User: The surface at issue belongs to a rhodanese-like domain-containing protein from an Alphaproteobacteria bacterium. The binder, a nanobody, covers a patch where greasy strand and helix residues sit beside charged and polar ones. I want to go through replacements on it round by round.
Target sequence: MEIQDFTPIIFIAVTLIGFHFLRQRMMGAAVTPEELAEQMKTNDVKIIDVRSEGEFTGNLGHIEGAVNIPVGNLAEEILGLGKASDQQKNEMIVTICRTHNRSPRAARMLRDVGFKNVVVLKGGMMAWNSKKLPVEK
Starting nanobody, our first template: QVKLQESGGGLVQPGESLTLSCAVSVRISNNVALGWYRQAPGKQREMVASISSYGGTDYLDSVKGRFTVSRDNTKNTVKLQMNSLKPEDTAIYYCNAEIRRIFDTESYWGQGTQVTVSS

Predicted structure:
């Protein structure tokens, strides 16, 4: 194959990689349920469940150790969180909602006040339950 | 400034019942776990009953079946129903709240209320 035959393939690949990085920056990093469960075995992962209080105790349950801060209340909590130490701002924080809408917004709010290791649970509590991972109710 | 205030203690005869109540000065959310502890003279403080933020309960073995802990988040109260009281239940009873924050857990205690079961 000649170099001119690779030019459109390289351009498409570079463009797709660029879209991937842009999407990741806009959506933030994510973890699968299996990855989160593994991280919880070896690390002190901070879990923020941004669902409503009723959802937290509802049919899908919640993850053990999660702090429930409904997304509507997070703005008030963020002011205090911005005063966290540099060490705390580097700790792994996972934001969780039912599926995918609320947790990326919550993650962005946390990053805006200086948290550097914030990820979302991919697929939220729906995905967690579909993998039959432990919950509390 | 979280304050816990116990009430409902007193002097009773063996086999009688008491209801302890604890008023909590902050809204009891899903992040608040509540419990009752007791301390008899010369003994260490021991957990009597706990109720998690999710409603799960745990009890000291010697009180299972006799004591029931409950919480009412709308009234910001936790209660301990104590039935079939025995002289060995005589102690100061303390309310405890553990408030989970993202990076820490804050623990608060009431002043205690005396429960005396006479022979």
């Amino acid at each position: 194959m000649e170099i001119q035959d690779f030019t459109p393939i390289i351009f498409i690949a570079v463009t797709l990689i660029g879209f991937h990085f842009l999407r990741q920056r806009m959506m933030g990093a994510a973890v699968t349920p299996e990855e989160l469960a593994e991280q919880m075995k070896t690390n002190d992962v901070k879990i923020i469940d941004v669902r409503s209080e009723g959802e937290f105790t509802g049919n899908l349950g919640h993850i053990e150790g999660a702090v429930n801060i409904p997304v509507g209340n997070l703005a008030e909590e963020i002011l205090g969180l911005g005063k966290a130490s540099d060490q705390q701002k580097n700790e792994m924080i996972v934001t969780i909602c039912r599926t995918h809408n609320r947790s990326p917004r919550a993650a962005r709010m946390l990053r805006d006040v200086g948290f550097k290791n914030v990820v979302v649970l991919k697929g939220g509590m729906m995905a967690w339950n579909s993998k039959k991972l432990p919950v509390e109710k | 400034q979280v304050k816990l205030q116990e009430s409902g203690g007193g002097l009773v005869q063996p086999g009688e019942s008491l209801t302890l109540s604890c008023a909590v000065s902050v809204r009891i959310s899903n992040n608040v776990a509540l419990g009752w502890y007791r301390q008899a003279p010369g003994k260490q403080r021991e957990m009597v009953a706990s109720i998690s933020s999710y409603g799960g309960t745990d009890y000291l073995d010697s009180v299972k079946g006799r004591f029931t802990v409950s919480r009412d988040n709308t009234k910001n109260t936790v209660k301990l129903q104590m039935n079939s009281l025995k002289p060995e239940d005589t102690a100061i009873y303390y309310c405890n709240a553990e408030i989970r924050r993202i990076f820490d857990t804050e623990s608060y205690w009431g002043q205690g209320t005396q429960v005396t079961v006479s022979s």
What holds the two together at the outset?

Advisor: Numbering runs sequentially along each chain, so it won't match antibody schemes. In CDR1, the binder's Arg27 forms a salt bridge with the target's Glu53, Asn30 hydrogen-bonds to Glu53's backbone and to Asn68, and Asn31 hydrogen-bonds to Asn68's backbone. In CDR2, Tyr54 lies on Phe56, His62 and Lys137. In CDR3, Arg100 rests on Gly65 and Val67, Ile102 on Lys46, Ile48, Ile69 and Leu81, and Phe103 on Lys46, Gln88, Glu91 and Phe115. These structures and binding effects are all model predictions, and experiments might show something else.

User: Before I put p.Ile28Leu with p.Ile102Val on the order sheet, tell me: does the pair hurt binding to the target? Ile28, in CDR1, has no steady target contact, while Ile102 sits among those greasy residues.

Advisor: No, it is predicted to help, so both replacements enter the template. Val102 keeps Lys46, Ile48 and Leu81 but gives up Ile69, and Leu28 still touches nothing steadily. Valine is slightly smaller and just as greasy, so it may simply fit more easily. The contacts don't settle that, and the credit is shared.

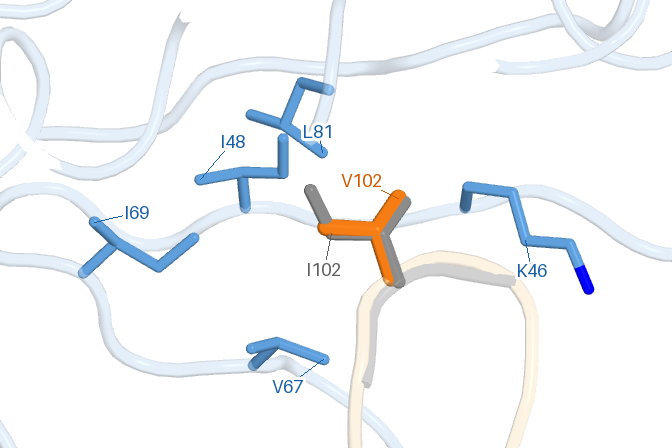
Close-up of p.Ile102Val, with the old side chain gray, the new one orange, and the target's Lys46, Ile48, Val67, Ile69 and Leu81 blue. These views use one predicted model apiece and draw its polar contacts as dashes; the text counts only contacts that most of the models share.

User: Does p.Val102Leu plus p.Phe103Tyr weaken or strengthen binding to the target? Both are in CDR3. Val102 touches Lys46, Ile48 and Leu81, and in the new template Phe103 covers Lys46, Ala84, Gln88, Glu91 and Phe115.

Advisor: It weakens it, by a large predicted margin, and the template stays put. The model finds no arrangement it trusts, so there are no new contacts to read. Tyrosine's added hydroxyl is polar and may sit poorly where a plain ring did, but leucine changed too, so neither can be blamed alone.

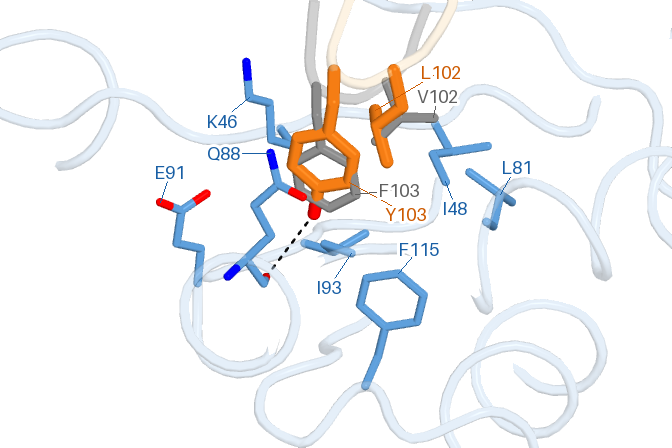
Close-up of p.Phe103Tyr and p.Val102Leu near the target's Lys46, Ile48, Leu81, Gln88, Glu91, Ile93 and Phe115.

User: Does p.Asn30Ser, p.Asn31Gly and p.Phe103Tyr together improve complementarity at the interface with the target? The two CDR1 asparagines hydrogen-bond to the backbones of Glu53 and Asn68, and Asn30 also bonds to Asn68's side chain and touches Phe56.

Advisor: No, binding is predicted to worsen greatly, and the template is unchanged. The complex can't be placed with any confidence. Glycine has no side chain, so it can't replace Asn31's hydrogen bond, which may be part of the loss. Three replacements at once leave the shares unknown.

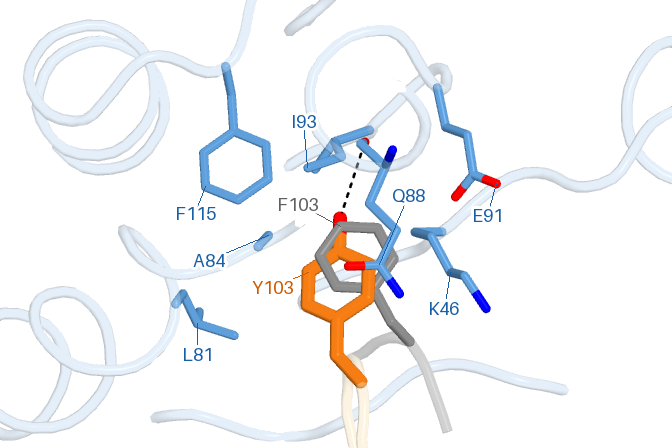
Close-up of p.Phe103Tyr near the target's Lys46, Leu81, Ala84, Gln88, Glu91, Ile93 and Phe115.

User: And does p.Asn30Arg with p.Arg100His and p.Val102Leu leave binding intact? That touches the Asn30 hydrogen bonds in CDR1, Arg100's contact with Gly65 and Val67, and Val102's greasy spot.

Advisor: No, the prediction is a severe loss, so none of the three is kept. No reliable pose emerges. Arginine is much longer than asparagine and carries a charge, so it may not keep Asn30's hydrogen bonds. Phe103 is untouched here, which shows that the interface can fail in the model without any change there.

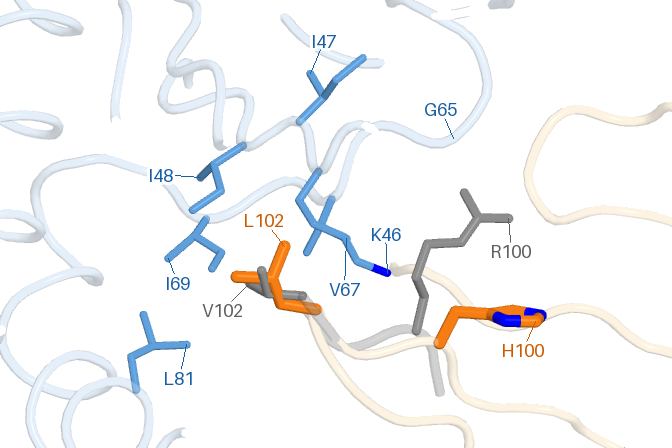
Close-up of p.Val102Leu and p.Arg100His near the target's Lys46, Ile47, Ile48, Gly65, Val67, Ile69 and Leu81.

User: Choose one label for p.Asn30Asp, p.Asn31Leu and p.Phe103Arg as a set: beneficial, detrimental, or neutral. They strike both CDR1 asparagines and the CDR3 phenylalanine that covers Lys46, Ala84, Gln88, Glu91 and Phe115.

Advisor: Detrimental, and strongly so by prediction; the template carries on as it was. The modelled binding position is too uncertain to interpret. One plausible contributor is Asp30, which brings a negative charge close to the target's Glu53, also negative. The round can't separate that from the other two changes.

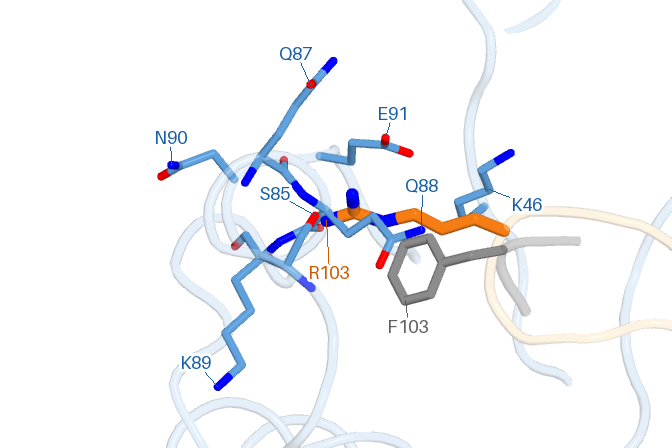
Close-up of p.Phe103Arg, laid onto the earlier design's pose, near the target's Lys46, Ser85, Gln87, Gln88, Lys89, Asn90 and Glu91.

User: I'm thinking about p.Tyr54Asn and p.Phe103Leu for the binder. Worth it? Tyr54, in CDR2, touches Phe56, His62 and Lys137 and hydrogen-bonds to His62.

Advisor: Probably not; binding is predicted to fall a long way, and the template holds. This time the contacts are readable. Asn54 keeps only Lys137, now with a hydrogen bond to its backbone. Leu103 touches Leu81, Ala84, Gln88 and Phe115, and its own backbone bonds to Lys46, but Glu91 is lost. Arg100 also comes away from Gly65 and Val67, while Asn31 gains Val67. Both new side chains are smaller, so they probably cover less of the target.

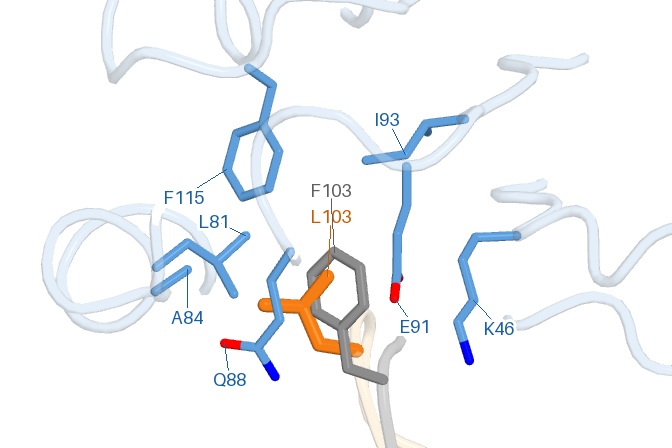
Close-up of p.Phe103Leu near the target's Lys46, Leu81, Ala84, Gln88, Glu91, Ile93 and Phe115.

User: Before I put p.Arg101Thr and p.Phe103Trp on the order sheet, tell me: do they hurt binding to the target? Arg101, in CDR3, only grazes Val67, and tryptophan would keep an aromatic ring at 103.

Advisor: Yes, binding is predicted to suffer, plainly though not drastically, so the template stays. Trp103 still covers Lys46, Ala84, Gln88 and Phe115, adds Leu81, and hydrogen-bonds to Glu91. Thr101 grazes Val67 as before. Elsewhere, Asn31 gains Val67, but Tyr54 loses Lys137 and Val102 loses Leu81. Tryptophan's extra bulk may be what disturbs its neighbors, though Thr101 could contribute.

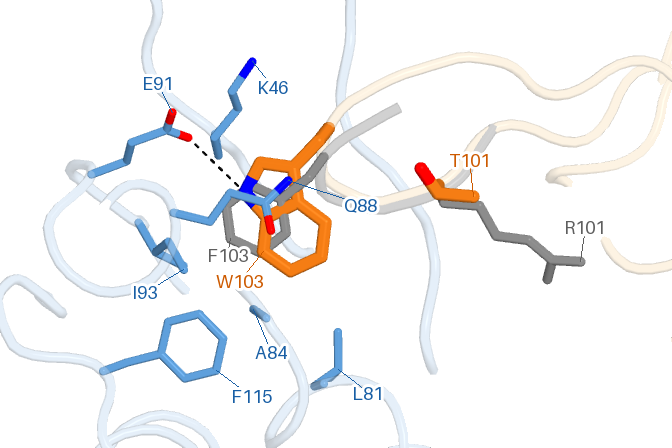
Close-up of p.Phe103Trp and p.Arg101Thr near the target's Lys46, Leu81, Ala84, Gln88, Glu91, Ile93 and Phe115.

User: Does the trio p.Tyr54His, p.Val102Glu and p.Phe103Tyr weaken or strengthen binding to the target? It alters Tyr54's contacts with Phe56, His62 and Lys137, Val102's with Lys46, Ile48 and Leu81, and the Phe103 ring.

Advisor: It weakens it, with a large predicted drop, and the template is kept. The model can't commit to a binding position. Glutamate puts a negative charge against Ile48 and Leu81, which probably costs more than nearby Lys46 can repay. Histidine and tyrosine came along, so that is only part of a possible explanation.

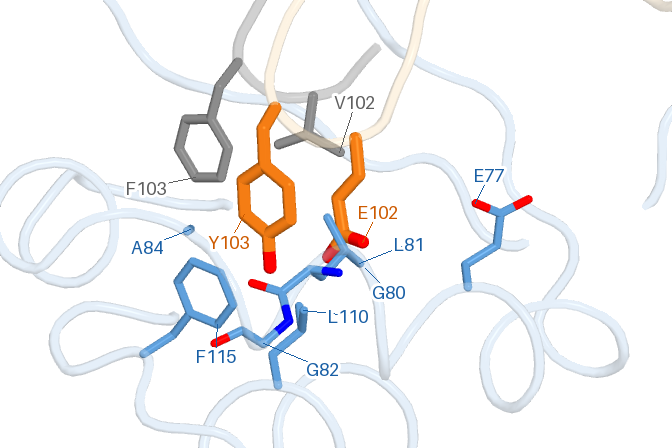
Close-up of p.Phe103Tyr and p.Val102Glu, laid onto the earlier design's pose, near the target's Glu77, Gly80, Leu81, Gly82, Ala84, Leu110 and Phe115.

User: Does p.Ser29Phe, p.Asn31Ser and p.Val102Gly improve complementarity at the interface with the target? Ser29 just brushes Glu53, Asn31 bonds to Asn68's backbone, and Val102 fills its greasy spot.

Advisor: No, binding is predicted to worsen badly, and the template doesn't move. No dependable set of contacts comes out. Glycine removes Val102's side chain altogether, and with it the greasy contact with Ile48 and Leu81, a likely loss. The two CDR1 changes may matter as well.

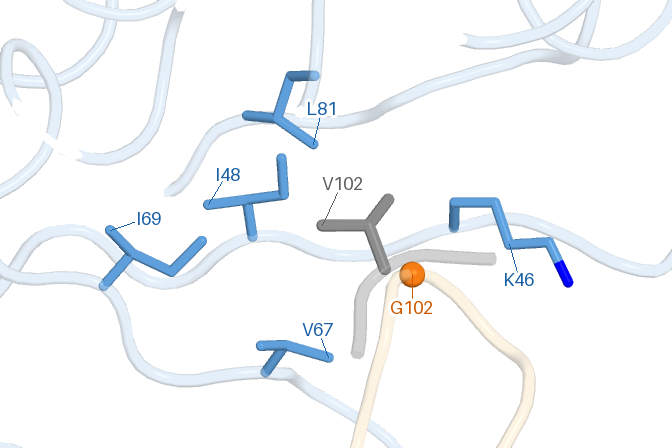
Close-up of p.Val102Gly, laid onto the earlier design's pose, near the target's Lys46, Ile48, Val67, Ile69 and Leu81.

User: With p.Asn30Asp and p.Phe103Met, does the binder leave binding intact? Asn30 holds Glu53's backbone and Asn68, and Phe103 spans Lys46 to Phe115.

Advisor: No, the two together are predicted to impair it heavily, so the template remains. Its pose can't be trusted. Methionine is greasy but has no aromatic ring, so it may be a poor stand-in for phenylalanine. Asp30 is an equally open suspect.

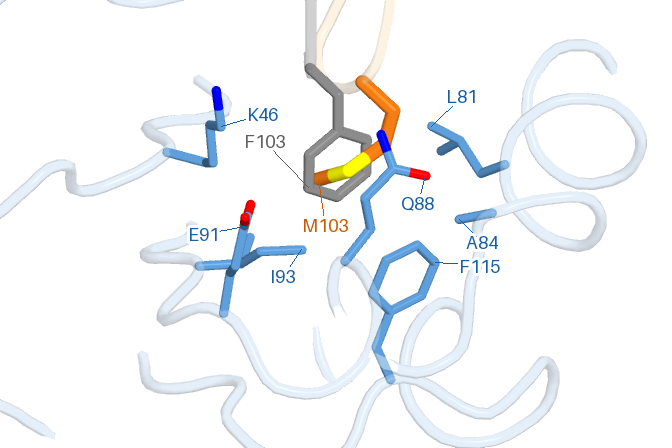
Close-up of p.Phe103Met near the target's Lys46, Leu81, Ala84, Gln88, Glu91, Ile93 and Phe115.

User: Choose one label for p.Arg100Pro, p.Arg101Ser and p.Phe103Met: beneficial, detrimental, or neutral. All are in CDR3, where Arg100 rests on Gly65 and Val67 and Arg101 grazes Val67.

Advisor: Detrimental, with a big predicted loss; the template is as before. The model offers no convincing placement. Proline and serine remove two positive charges next to a strongly acidic target residue-free stretch, so charge alone explains little; proline's stiff ring may instead bend the loop out of shape. Met103 confounds the reading.

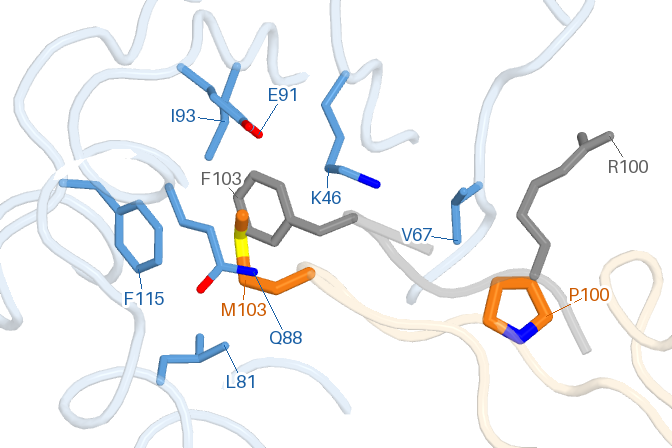
Close-up of p.Phe103Met and p.Arg100Pro near the target's Lys46, Val67, Leu81, Gln88, Glu91, Ile93 and Phe115.

User: I'm thinking about p.Arg101Pro with p.Phe103Leu. Worth it? Arg101 has little to lose at Val67, but Phe103 has its whole set of contacts.

Advisor: Probably not; a steep fall in binding is predicted, and the template is retained. There is no credible pose to inspect. Leucine is greasy but lacks the flat ring, which may leave the surface around Phe115 less well covered. Proline could also have disturbed the loop, so the cause stays open.

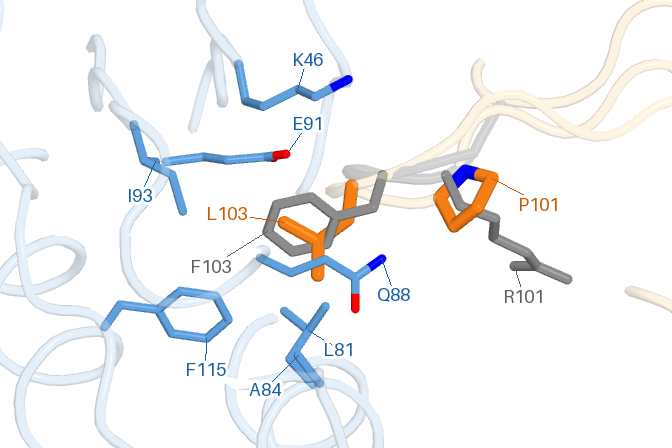
Close-up of p.Phe103Leu and p.Arg101Pro near the target's Lys46, Leu81, Ala84, Gln88, Glu91, Ile93 and Phe115.

User: Before I put p.Asn30Asp, p.Tyr54Phe and p.Phe103Leu on the order sheet, tell me: do they hurt binding to the target? Asn30 bonds to Glu53's backbone and Asn68, and Tyr54 bonds to His62.

Advisor: Yes, binding is predicted to suffer greatly, and the template goes on unchanged. The model is too unsure of the complex to show what replaces the old contacts. Asp30 again sets a negative charge near Glu53, a reasonable suspect. Phe54 is a mild change on paper, but this round can't clear it.

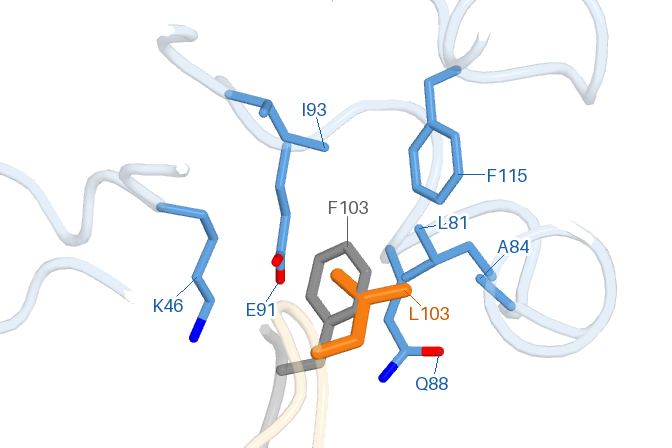
Close-up of p.Phe103Leu near the target's Lys46, Leu81, Ala84, Gln88, Glu91, Ile93 and Phe115.

User: Does p.Ser29Arg plus p.Phe103Tyr weaken or strengthen binding to the target? Ser29 barely meets Glu53, and an arginine there would at least have the opposite charge.

Advisor: It weakens it, again by a wide predicted margin, so the template stands. No trustworthy contacts are available, and any attraction between Arg29 and Glu53 evidently isn't enough. Since Ser29 did little, suspicion leans toward Tyr103 and its polar hydroxyl, but nothing here isolates it.

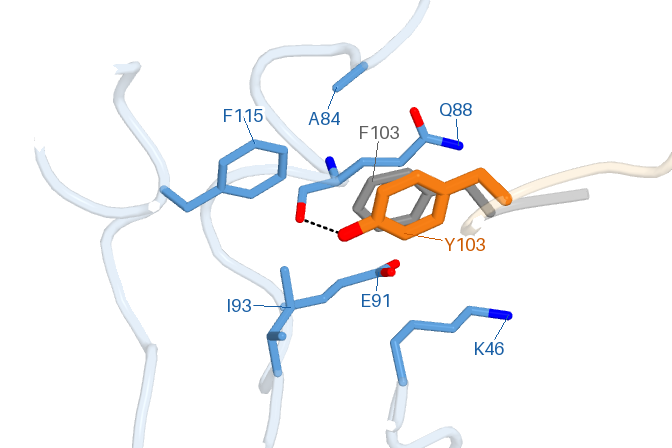
Close-up of p.Phe103Tyr near the target's Lys46, Ala84, Gln88, Glu91, Ile93 and Phe115.

User: Does p.Asn31Ser, p.Tyr54Arg and p.Phe103Tyr improve complementarity at the interface with the target? Asn31 bonds to Asn68's backbone, and Tyr54 lies over Phe56, His62 and Lys137.

Advisor: No, binding is predicted to worsen sharply, and the template is not replaced. The complex has no settled geometry in the model. Arg54 would bring a positive charge toward the target's Lys137, and like charges repel, which may contribute. The other two changes could be just as costly.

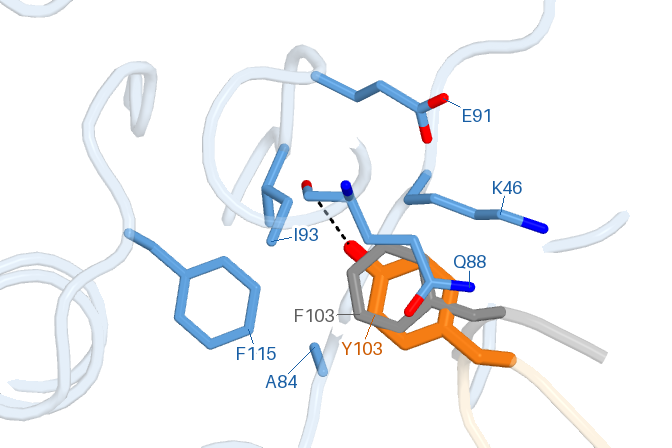
Close-up of p.Phe103Tyr near the target's Lys46, Ala84, Gln88, Glu91, Ile93 and Phe115.

User: Does p.Val102Ile with p.Phe103Lys leave binding intact? The first restores the starting residue beside Lys46, Ile48 and Leu81. The second puts a charge where the ring was.

Advisor: No, it is predicted to impair binding severely, and the template keeps Val102 and Phe103. No firm pose results. The starting design held a modelled interface with Ile102, so Lys103 is the likelier culprit: it swaps a greasy ring for a positive charge near the target's Lys46. That remains an inference from a paired change.

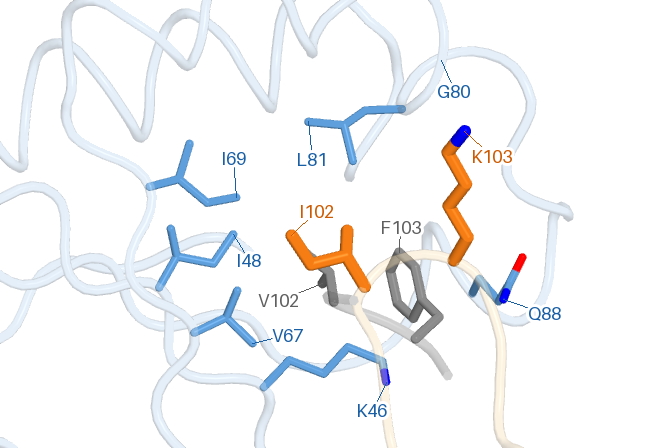
Close-up of p.Val102Ile and p.Phe103Lys near the target's Lys46, Ile48, Val67, Ile69, Gly80, Leu81 and Gln88.

User: Choose one label for p.Ser29Asn, p.Tyr54Leu and p.Arg100Lys: beneficial, detrimental, or neutral. Ser29 grazes Glu53, Tyr54 touches Phe56, His62 and Lys137 and bonds to His62, and Arg100 rests on Gly65 and Val67.

Advisor: Beneficial: a plain gain is predicted, and all three join the template. Asn29 still only grazes Glu53. Leu54 keeps His62 and Lys137 and picks up Thr57, but drops Phe56 and the hydrogen bond. Lys100 keeps Val67, loses Gly65, and hydrogen-bonds to Ala66's backbone. That new bond, with the positive charge retained, may help, but the three can't be ranked.

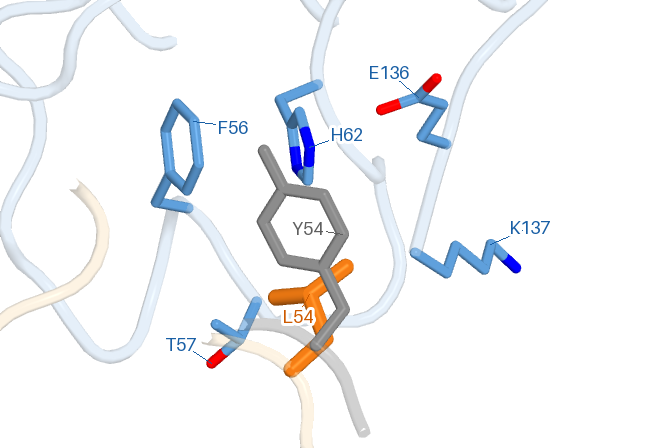
Close-up of p.Tyr54Leu near the target's Phe56, Thr57, His62, Glu136 and Lys137.

User: I'm thinking about p.Asn30Lys, p.Asn31Gly and p.Phe103Val on this newer template. Worth it? The asparagines still hold Glu53's backbone and Asn68, and Phe103 now touches Lys46, Gln88, Glu91 and Phe115.

Advisor: Probably not; binding is predicted to drop far, and the template survives intact. The model gives no pose worth reading. Valine is greasy but much smaller than phenylalanine, so it probably can't cover the same surface. The CDR1 changes may add to the damage.

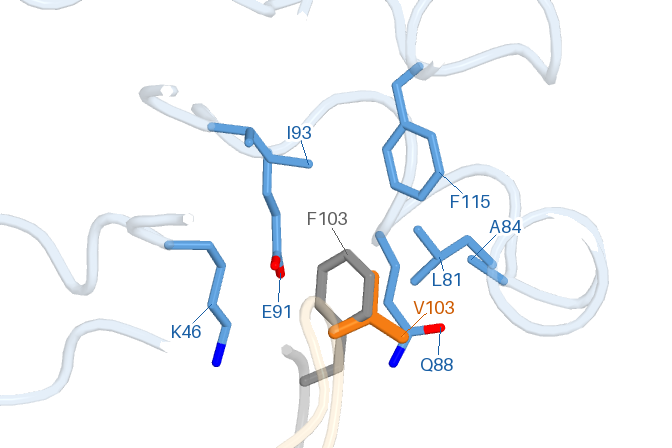
Close-up of p.Phe103Val near the target's Lys46, Leu81, Ala84, Gln88, Glu91, Ile93 and Phe115.

User: So where does the template end up?

Advisor: It carries p.Ile28Leu, p.Ser29Asn, p.Tyr54Leu, p.Arg100Lys and p.Ile102Val. It is predicted to bind far better than the starting design, though confidence in its modelled interface is only moderate.
Final nanobody: QVKLQESGGGLVQPGESLTLSCAVSVRLNNNVALGWYRQAPGKQREMVASISSLGGTDYLDSVKGRFTVSRDNTKNTVKLQMNSLKPEDTAIYYCNAEIKRVFDTESYWGQGTQVTVSS

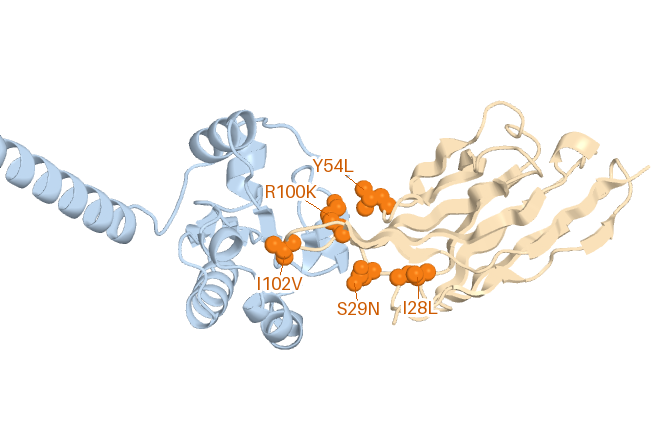
The whole final complex, with the target pale blue, the binder pale orange, and the side chains that differ from the start shown as orange spheres.

User: What does this target want from a binder?

Advisor: The predictions favor a large, greasy aromatic side chain at 103, facing Lys46, Gln88, Glu91 and Phe115. Phenylalanine outlasts every substitute, and tryptophan came with the mildest loss. Every change there had company, so the preference is strong but not isolated.

At 102, they favor a compact, greasy side chain against Lys46, Ile48 and Leu81. Valine sits in the best design and isoleucine served in the first, while leucine, glycine and glutamate appeared only in failing combinations.

In CDR1, they favor keeping Asn30 and Asn31, whose side chains hydrogen-bond around Glu53 and Asn68. Charged, shorter or greasy replacements all came with large losses, always in company. Arg27's salt bridge with Glu53 was never tested, so keeping it is simply prudent.

At 54, leucine is favored beside Thr57, His62 and Lys137, and at 100, lysine, with its positive charge and its bond to Ala66's backbone. Those two gains arrived together, with Asn29. Avoid histidine or proline at 100, and be wary of proline at 101. Above all, avoid putting charge into the greasy spots at 102 and 103, or a negative charge at 30 near Glu53.